Design review of a nanobody against the RNA-binding protein KhpA

The site on the RNA-binding protein KhpA poses two chemical problems at once. Its helices present leucines, isoleucines, a valine and a tyrosine, which a binder can shield from water. Among and around them lie charged side chains, more basic than acidic, which are costly to bury without a partner. A binder has to cover the first group while accommodating the second.

Target sequence: MKELVEYIAKSLADKPEEVVVTEEQEEEGIKISLKVDDVDKGRIIGKQGRIAQAMRSLIRVKAAKAGTKARLEIL

Starting nanobody (VHH): QVQLVESGGGLVQAGGSLRLSCAASGRNVTIKIMAWFRRAPGKEREFVAAISSSGSSPYYTDSVKGRFTISRDHAKNTVSLQMNSLRPEDTAVYYCAAFYRDIDSGDPSISWGQGTRVTVSA

Structures and outcomes here are both computed: prediction, not experiment, decides each verdict. Numbering runs sequentially along each chain and follows no antibody scheme.

In the starting design, CDR1 and CDR2 lie against the target helix that runs through E3 to L12. CDR3 reaches from target I8, L12 and D14 across to the stretch between R43 and I51, and framework residues meet target L4, L58, R60, V61 and K65. Each design is made from the best design so far and compared with it, and substitutions carry forward only where stated.

Design 1. K32E reverses the charge of a CDR1 lysine that rests against target L12. With the starting design as the baseline, K32E lowers predicted affinity for the target. The variant cannot be placed reliably, so its contacts are unknown. The long hydrocarbon stem of lysine may cover the leucine better than glutamate, which carries its charge closer to the backbone.

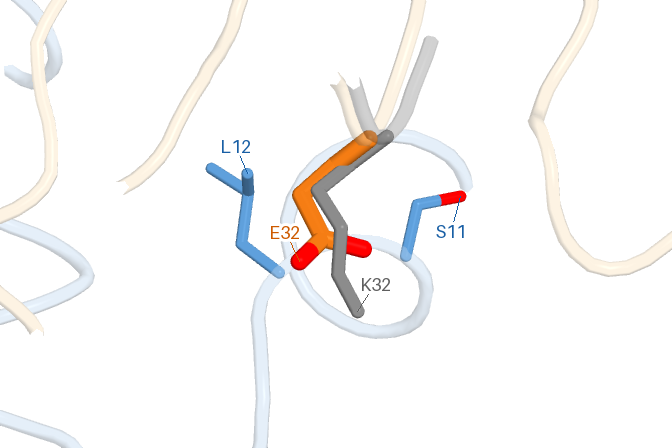
K32E beside target S11 and L12, with the old side chain in gray, the new one in orange and target residues in blue. Here and below, any dashes link polar atoms that lie close in one sampled model; a bond that most other predictions lack is treated as absent in the text.

Design 2. S52F replaces a CDR2 serine that makes a backbone hydrogen bond with target Y7. The predicted effect of S52F on binding: probable impairment, and a large one. No dependable arrangement of the complex emerges. A phenyl ring may be hard to accommodate where the loop approaches the helix so closely.

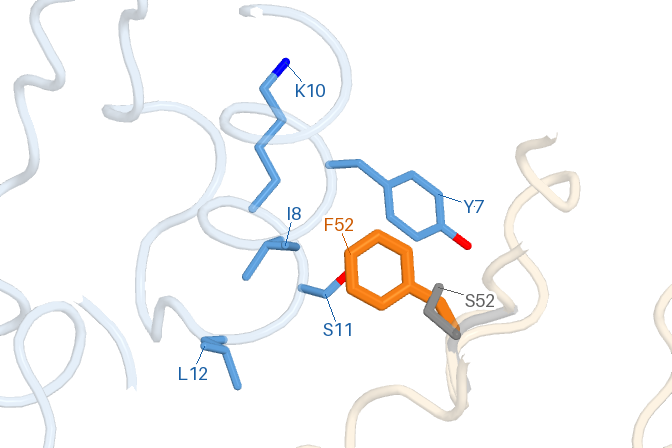
S52F, overlaid on the earlier design's pose, with target Y7, I8, K10, S11 and L12.

Design 3. S54H changes a CDR2 serine that has no consistent contact with the target. It would seem that S54H leaves predicted affinity about where it was. The histidine reaches target S11, but leaning on a small polar side chain probably buries too little surface to matter.

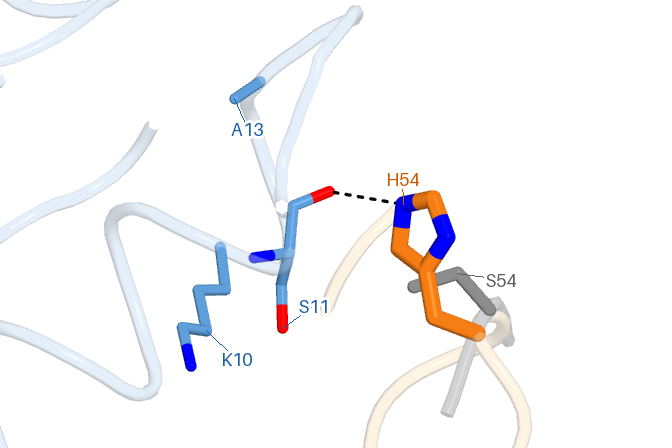
S54H with target K10, S11 and A13.

Design 4. R101F and G106W put two aromatic side chains into CDR3. Binder R101 forms a salt bridge with target D14 and a hydrogen bond to the backbone of target L12, though it sits near the like charge of target R43, which binder G106 only grazes. Against the best design so far, the pair lowers predicted affinity. The resulting binding geometry is uncertain. Loss of the arginine's polar contacts could be responsible, as could a bulky ring in place of a flexible glycine.

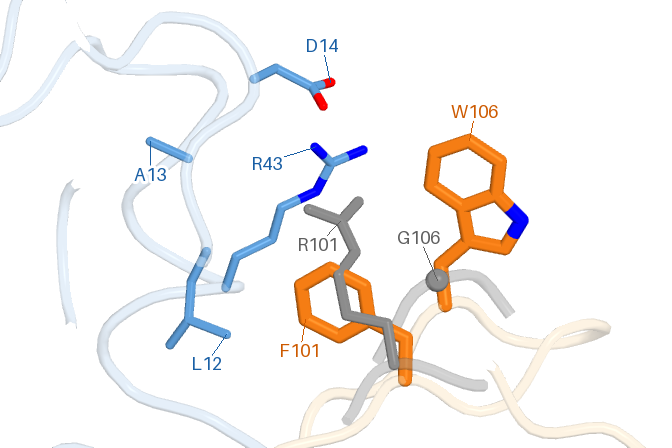
R101F and G106W with target L12, A13, D14 and R43.

Design 5. Y59F removes the hydroxyl from a CDR2 tyrosine lying across target E3, L4 and Y7, while R101L replaces the arginine paired with target D14. The computed effect of the two on binding: probable impairment. The new contacts cannot be read with confidence. Phenylalanine preserves the ring whereas leucine cannot preserve the salt bridge, so R101L is the likelier cause, though the two are not separated.

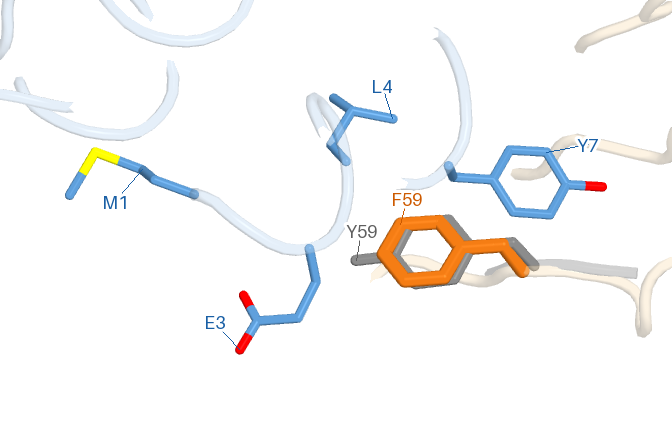
Y59F with target M1, E3, L4 and Y7.

Design 6. F99R and R101P alter the CDR3 phenylalanine that sits among target I8, L12 and I51, and the arginine that reaches target D14. It would seem that together they leave predicted affinity far lower. The nanobody finds no well-defined position on the target. Either change could be costly: one brings a charge to a nonpolar patch, and the other removes a salt bridge and constrains the loop's backbone.

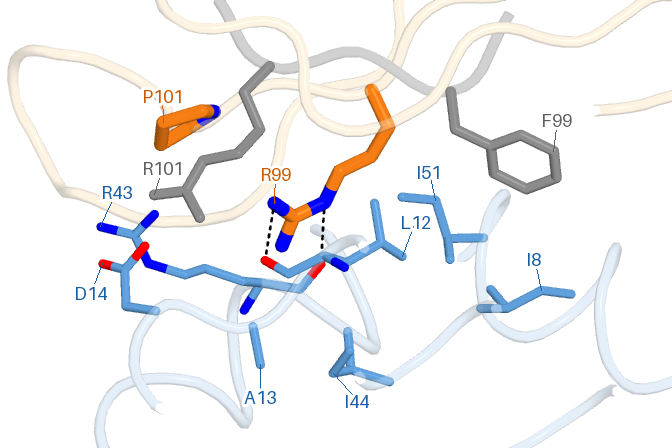
F99R and R101P with target I8, L12, D14, R43 and I51.

Design 7. I103L and S109D both fall in CDR3, where I103 has no stable target contact and S109 only brushes target R50 and I51. With the best design so far as the baseline, the pair raises predicted affinity, and both substitutions carry forward. Binder D109 forms a salt bridge with target R50 and lies against target K47, while L103 remains without a partner. Binder I33 also picks up target L12, and binder D107 picks up target K47. An acid beside two basic side chains is the natural explanation, although S109D is not tested alone.

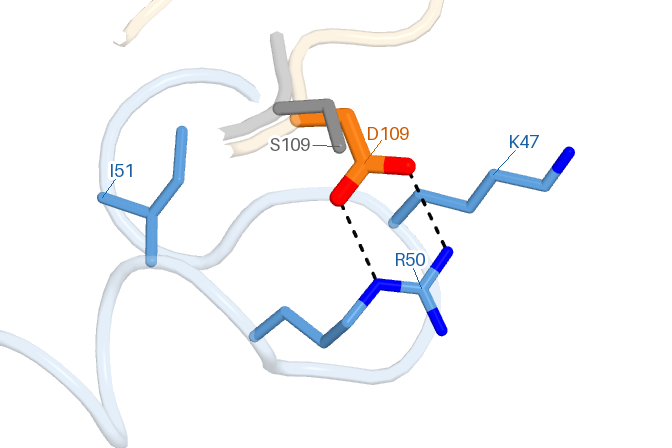
S109D with target K47, R50 and I51.

Design 8. D102S removes a negative charge from a CDR3 position that makes no lasting contact with the target. Its predicted effect on binding: probable improvement, so D102S carries forward. The serine does not engage the target either. Elsewhere, binder K32, I33 and F47 gain contacts with target S11, Y7 and L58 respectively, while binder I33, R101 and D107 ease away from target L12, R43 and K47. These shifts do not clearly explain the gain, which may be an indirect effect of loop shape.

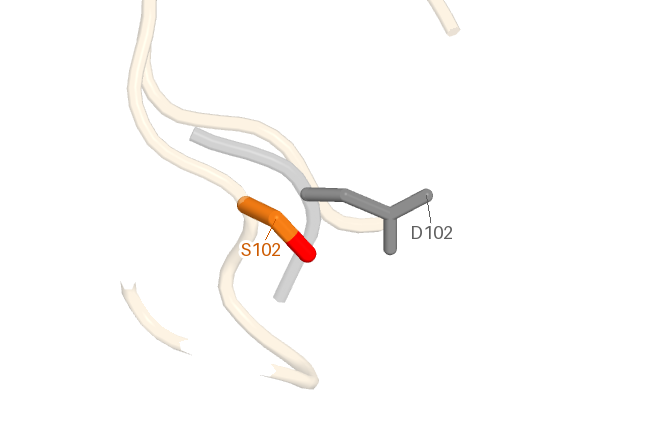
D102S, with no target residue near enough to be drawn.

Design 9. I51R puts a long, charged side chain in place of the binder's own I51, a CDR2 residue that skims target Y7. It would seem that I51R leaves modelled affinity roughly unchanged. The arginine is just as peripheral to Y7. Binder S52 settles against that tyrosine, and binder F47 loses target L58. This side chain probably contributes little to the interface.

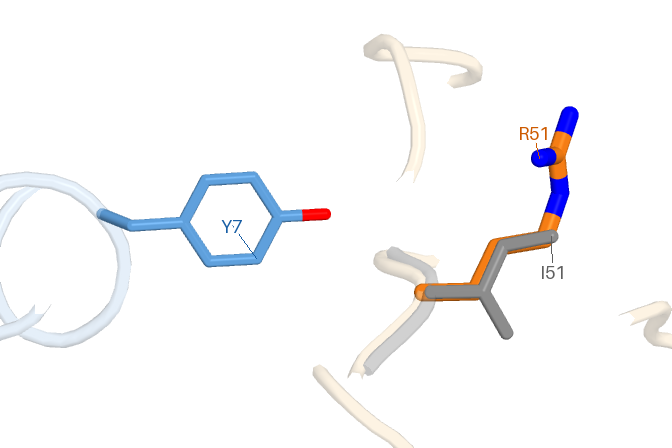
Binder I51R with target Y7.

Design 10. Y59M replaces the CDR2 tyrosine, now against target E3 and L4. P108I replaces a CDR3 proline that touches target L12, R43 and G46 and shares a backbone hydrogen bond with target K47. Relative to the best design so far, the pair keeps predicted affinity near baseline. Binder M59 covers target E3, L4 and Y7, while I108 keeps the hydrogen bond and trades target G46 for target I51. Both positions may accept other nonpolar side chains, or a gain at one may hide a loss at the other.

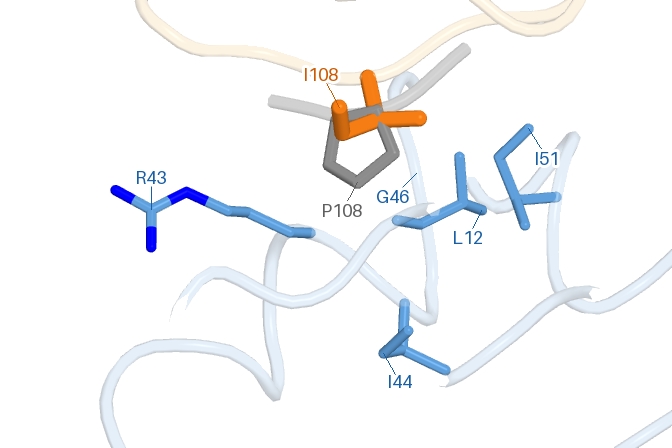
P108I with target L12, R43, I44, G46 and I51.

Design 11. I51V shortens the CDR2 residue at the edge of target Y7, and F99Y adds a hydroxyl to the CDR3 ring among target I8, L12 and I51. The expected effect on binding: probable impairment, by a wide margin. Both residues keep their neighbors, but a salt bridge between binder D107 and target R43 is lost. Since binder position 51 tolerates even arginine, suspicion falls on F99Y, whose hydroxyl may be buried without a hydrogen-bond partner. This design does not isolate it.

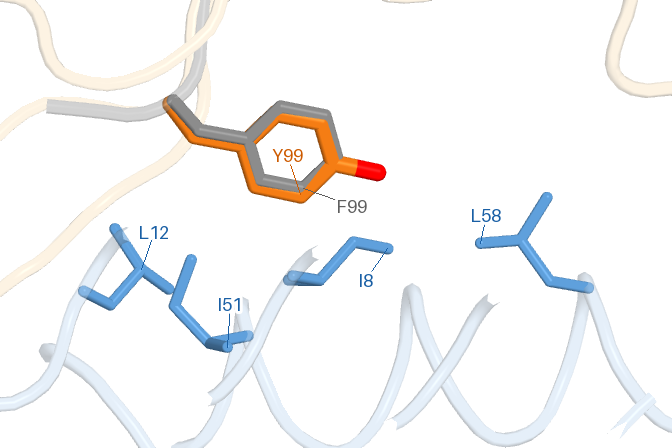
F99Y with target I8, L12, I51 and L58.

Design 12. R101I changes only the CDR3 arginine that engages target D14 and the backbone of target L12. It would seem that R101I leaves predicted affinity much lower. Isoleucine makes neither polar contact and scarcely reaches target R43. Binder D107 loses its salt bridge to R43, and binder I33 and F47 lose target Y7 and L58. The arginine's polar interactions appear to be worth considerably more than any relief from separating two positive charges.

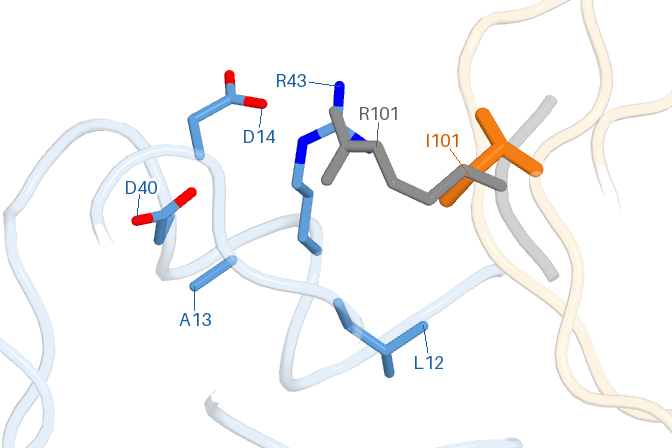
R101I with target L12, A13, D14, D40 and R43.

Design 13. P108F puts an aromatic ring in place of the CDR3 proline beside target L12, R43 and G46. With the best design so far as the reference, P108F keeps computed affinity about level. The phenylalanine retains the backbone hydrogen bond to target K47 and exchanges target G46 for I44 and I51. However, binder R101 loses its hydrogen bond to target L12, and binder K32 and I33 lose target S11 and Y7, although I33 gains L12. The added nonpolar contact may be offset by these adjustments.

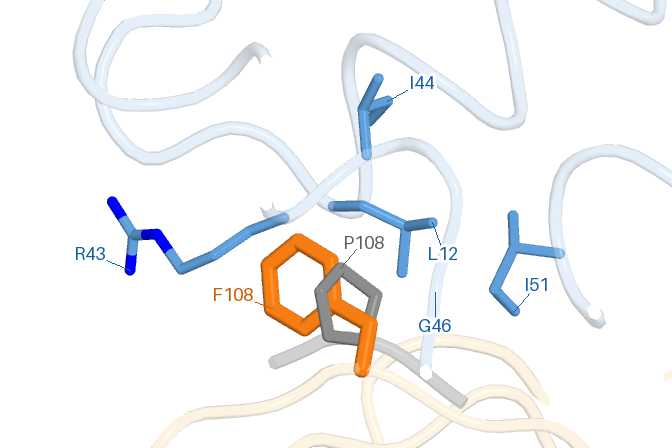
P108F with target L12, R43, I44, G46 and I51.

Design 14. F99W enlarges the CDR3 ring that nestles against target I8, L12 and I51. The predicted effect of F99W on binding: probable impairment, and a severe one. Tryptophan touches the same residues, so its partners alone do not explain the drop, and the shifts elsewhere resemble those in designs that hold level. A plausible reading is that this patch fits phenylalanine closely and accommodates extra bulk or polarity poorly, which agrees with designs 6 and 11.

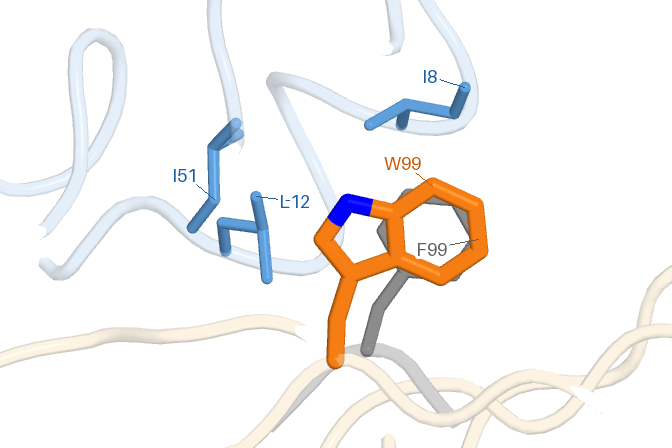
F99W with target I8, L12 and I51.

Design 15. I51L moves the branch point of the CDR2 side chain that lightly touches target Y7. It would seem that I51L leaves predicted affinity essentially where it was. Leucine makes the same marginal contact. As with arginine, the likely reason is that the target sees very little of this side chain.

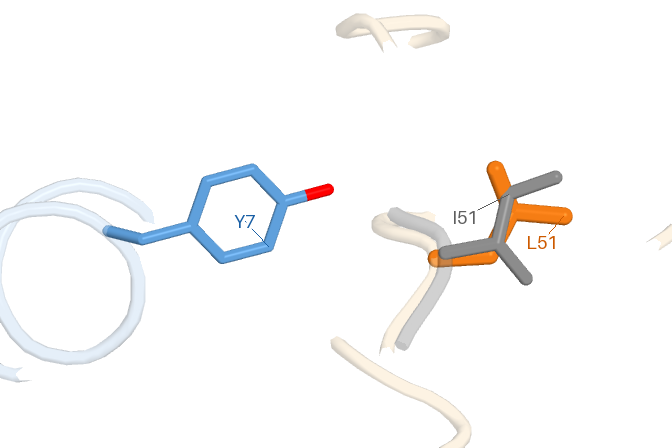
Binder I51L with target Y7.

Design 16. Y100M and R101S change adjacent CDR3 residues: a tyrosine in glancing contact with target L12, and the arginine that bonds to target D14 and the L12 backbone. Compared with the best design so far, the pair sharply lowers predicted affinity. Neither new residue holds on to the target. Design 12 suggests that losing the arginine is enough to account for this, so the effect of Y100M remains unknown.

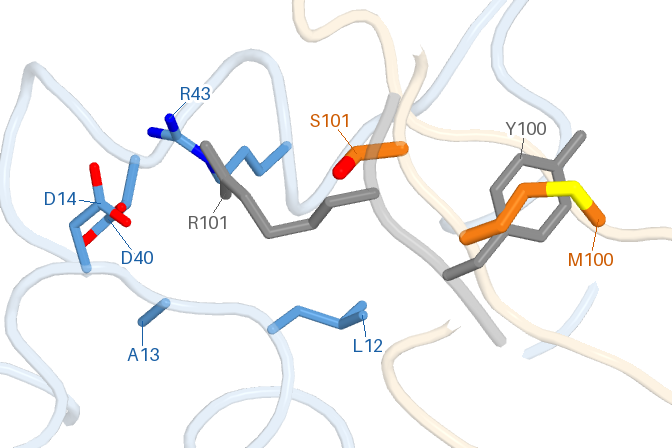
R101S and Y100M with target L12, A13, D14, D40 and R43.

Design 17. P108L replaces the CDR3 proline that meets target L12, R43 and G46 and bonds through its backbone to target K47. The modelled effect on binding: probable improvement, and P108L carries forward. Leucine keeps that bond and fits against target L12, R43 and I44. Binder I33, S52 and R101 gain packing against target L12, Y7 and R43 respectively, while binder K32, I33 and F47 lose target S11, Y7 and L58. Phenylalanine also reaches I44 without a net benefit, so the advantage probably lies in the smaller, more adaptable shape of leucine.

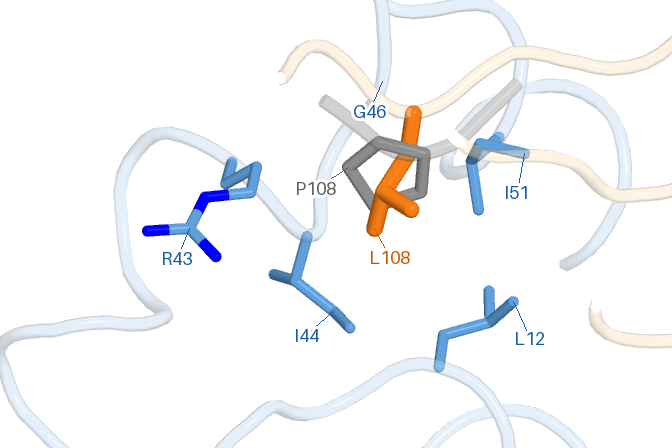
P108L with target L12, R43, I44, G46 and I51.

Design 18. S52H changes the CDR2 serine that touches target Y7 and makes a backbone hydrogen bond with it, and L108F changes the CDR3 leucine against target L12, R43 and I44. It would seem that the two leave predicted affinity lower. Binder H52 stays against Y7 but now hydrogen-bonds to target S11 instead, and binder I33 and A50 gain contact with Y7. Binder F108 keeps all of the leucine's partners. Designs 13 and 17 already suggest that phenylalanine suits this position less well than leucine, so S52H need not be at fault.

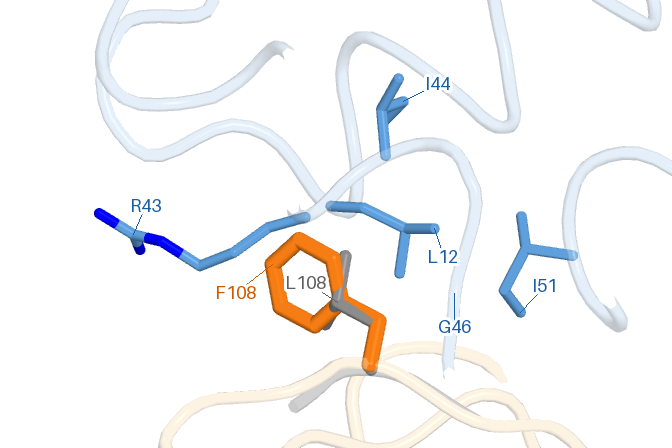
L108F with target L12, R43, I44, G46 and I51.

The best design overall is design 17, which carries D102S, I103L, P108L and S109D. It is predicted to bind far better than the starting nanobody, and its interface is modelled with confidence.

Final sequence: QVQLVESGGGLVQAGGSLRLSCAASGRNVTIKIMAWFRRAPGKEREFVAAISSSGSSPYYTDSVKGRFTISRDHAKNTVSLQMNSLRPEDTAVYYCAAFYRSLDSGDLDISWGQGTRVTVSA

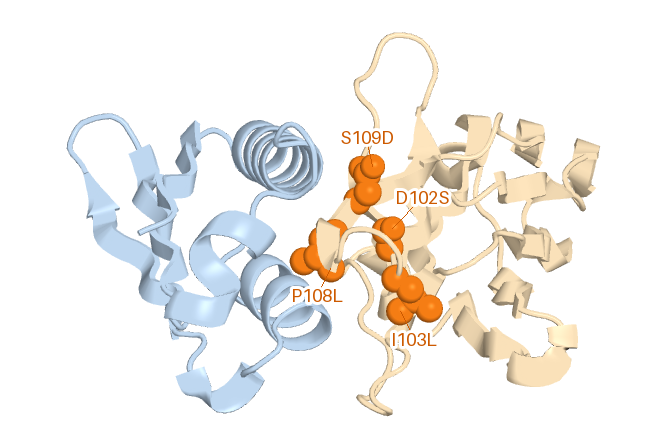
The whole final complex, with the target in pale blue, the binder in pale orange and the side chains that differ from the start as orange spheres.

The predictions favor a binder that covers the nonpolar center of this site with closely fitted side chains and pairs the charges around it. CDR3 holds the clearest preferences: phenylalanine at 99 against target I8, L12 and I51, arginine at 101 to pair with target D14, and leucine at 108 against target L12, R43 and I44, with its backbone bonded to target K47. Aspartate at 109, facing target K47 and R50, is favored in company with I103L. Serine is preferred to aspartate at 102, for reasons the contacts leave open.

Outside CDR3, the favored design keeps lysine at 32 on target L12, a small serine at 52 beside target Y7, and tyrosine at 59 over target E3, L4 and Y7, where methionine may also serve. Binder I33 and the framework contacts, including the salt bridge from binder E46 to target K65, belong to the interface but are untested.

The predictions argue most strongly against a larger or more polar residue at binder position 99, loss of the arginine at 101, and phenylalanine at 52, and less strongly against glutamate at 32. The substitutions tried at binder positions 51 and 54 offer no predicted gain. Touching more of this target is not enough by itself: the size and polarity of a side chain have to suit the surface it meets.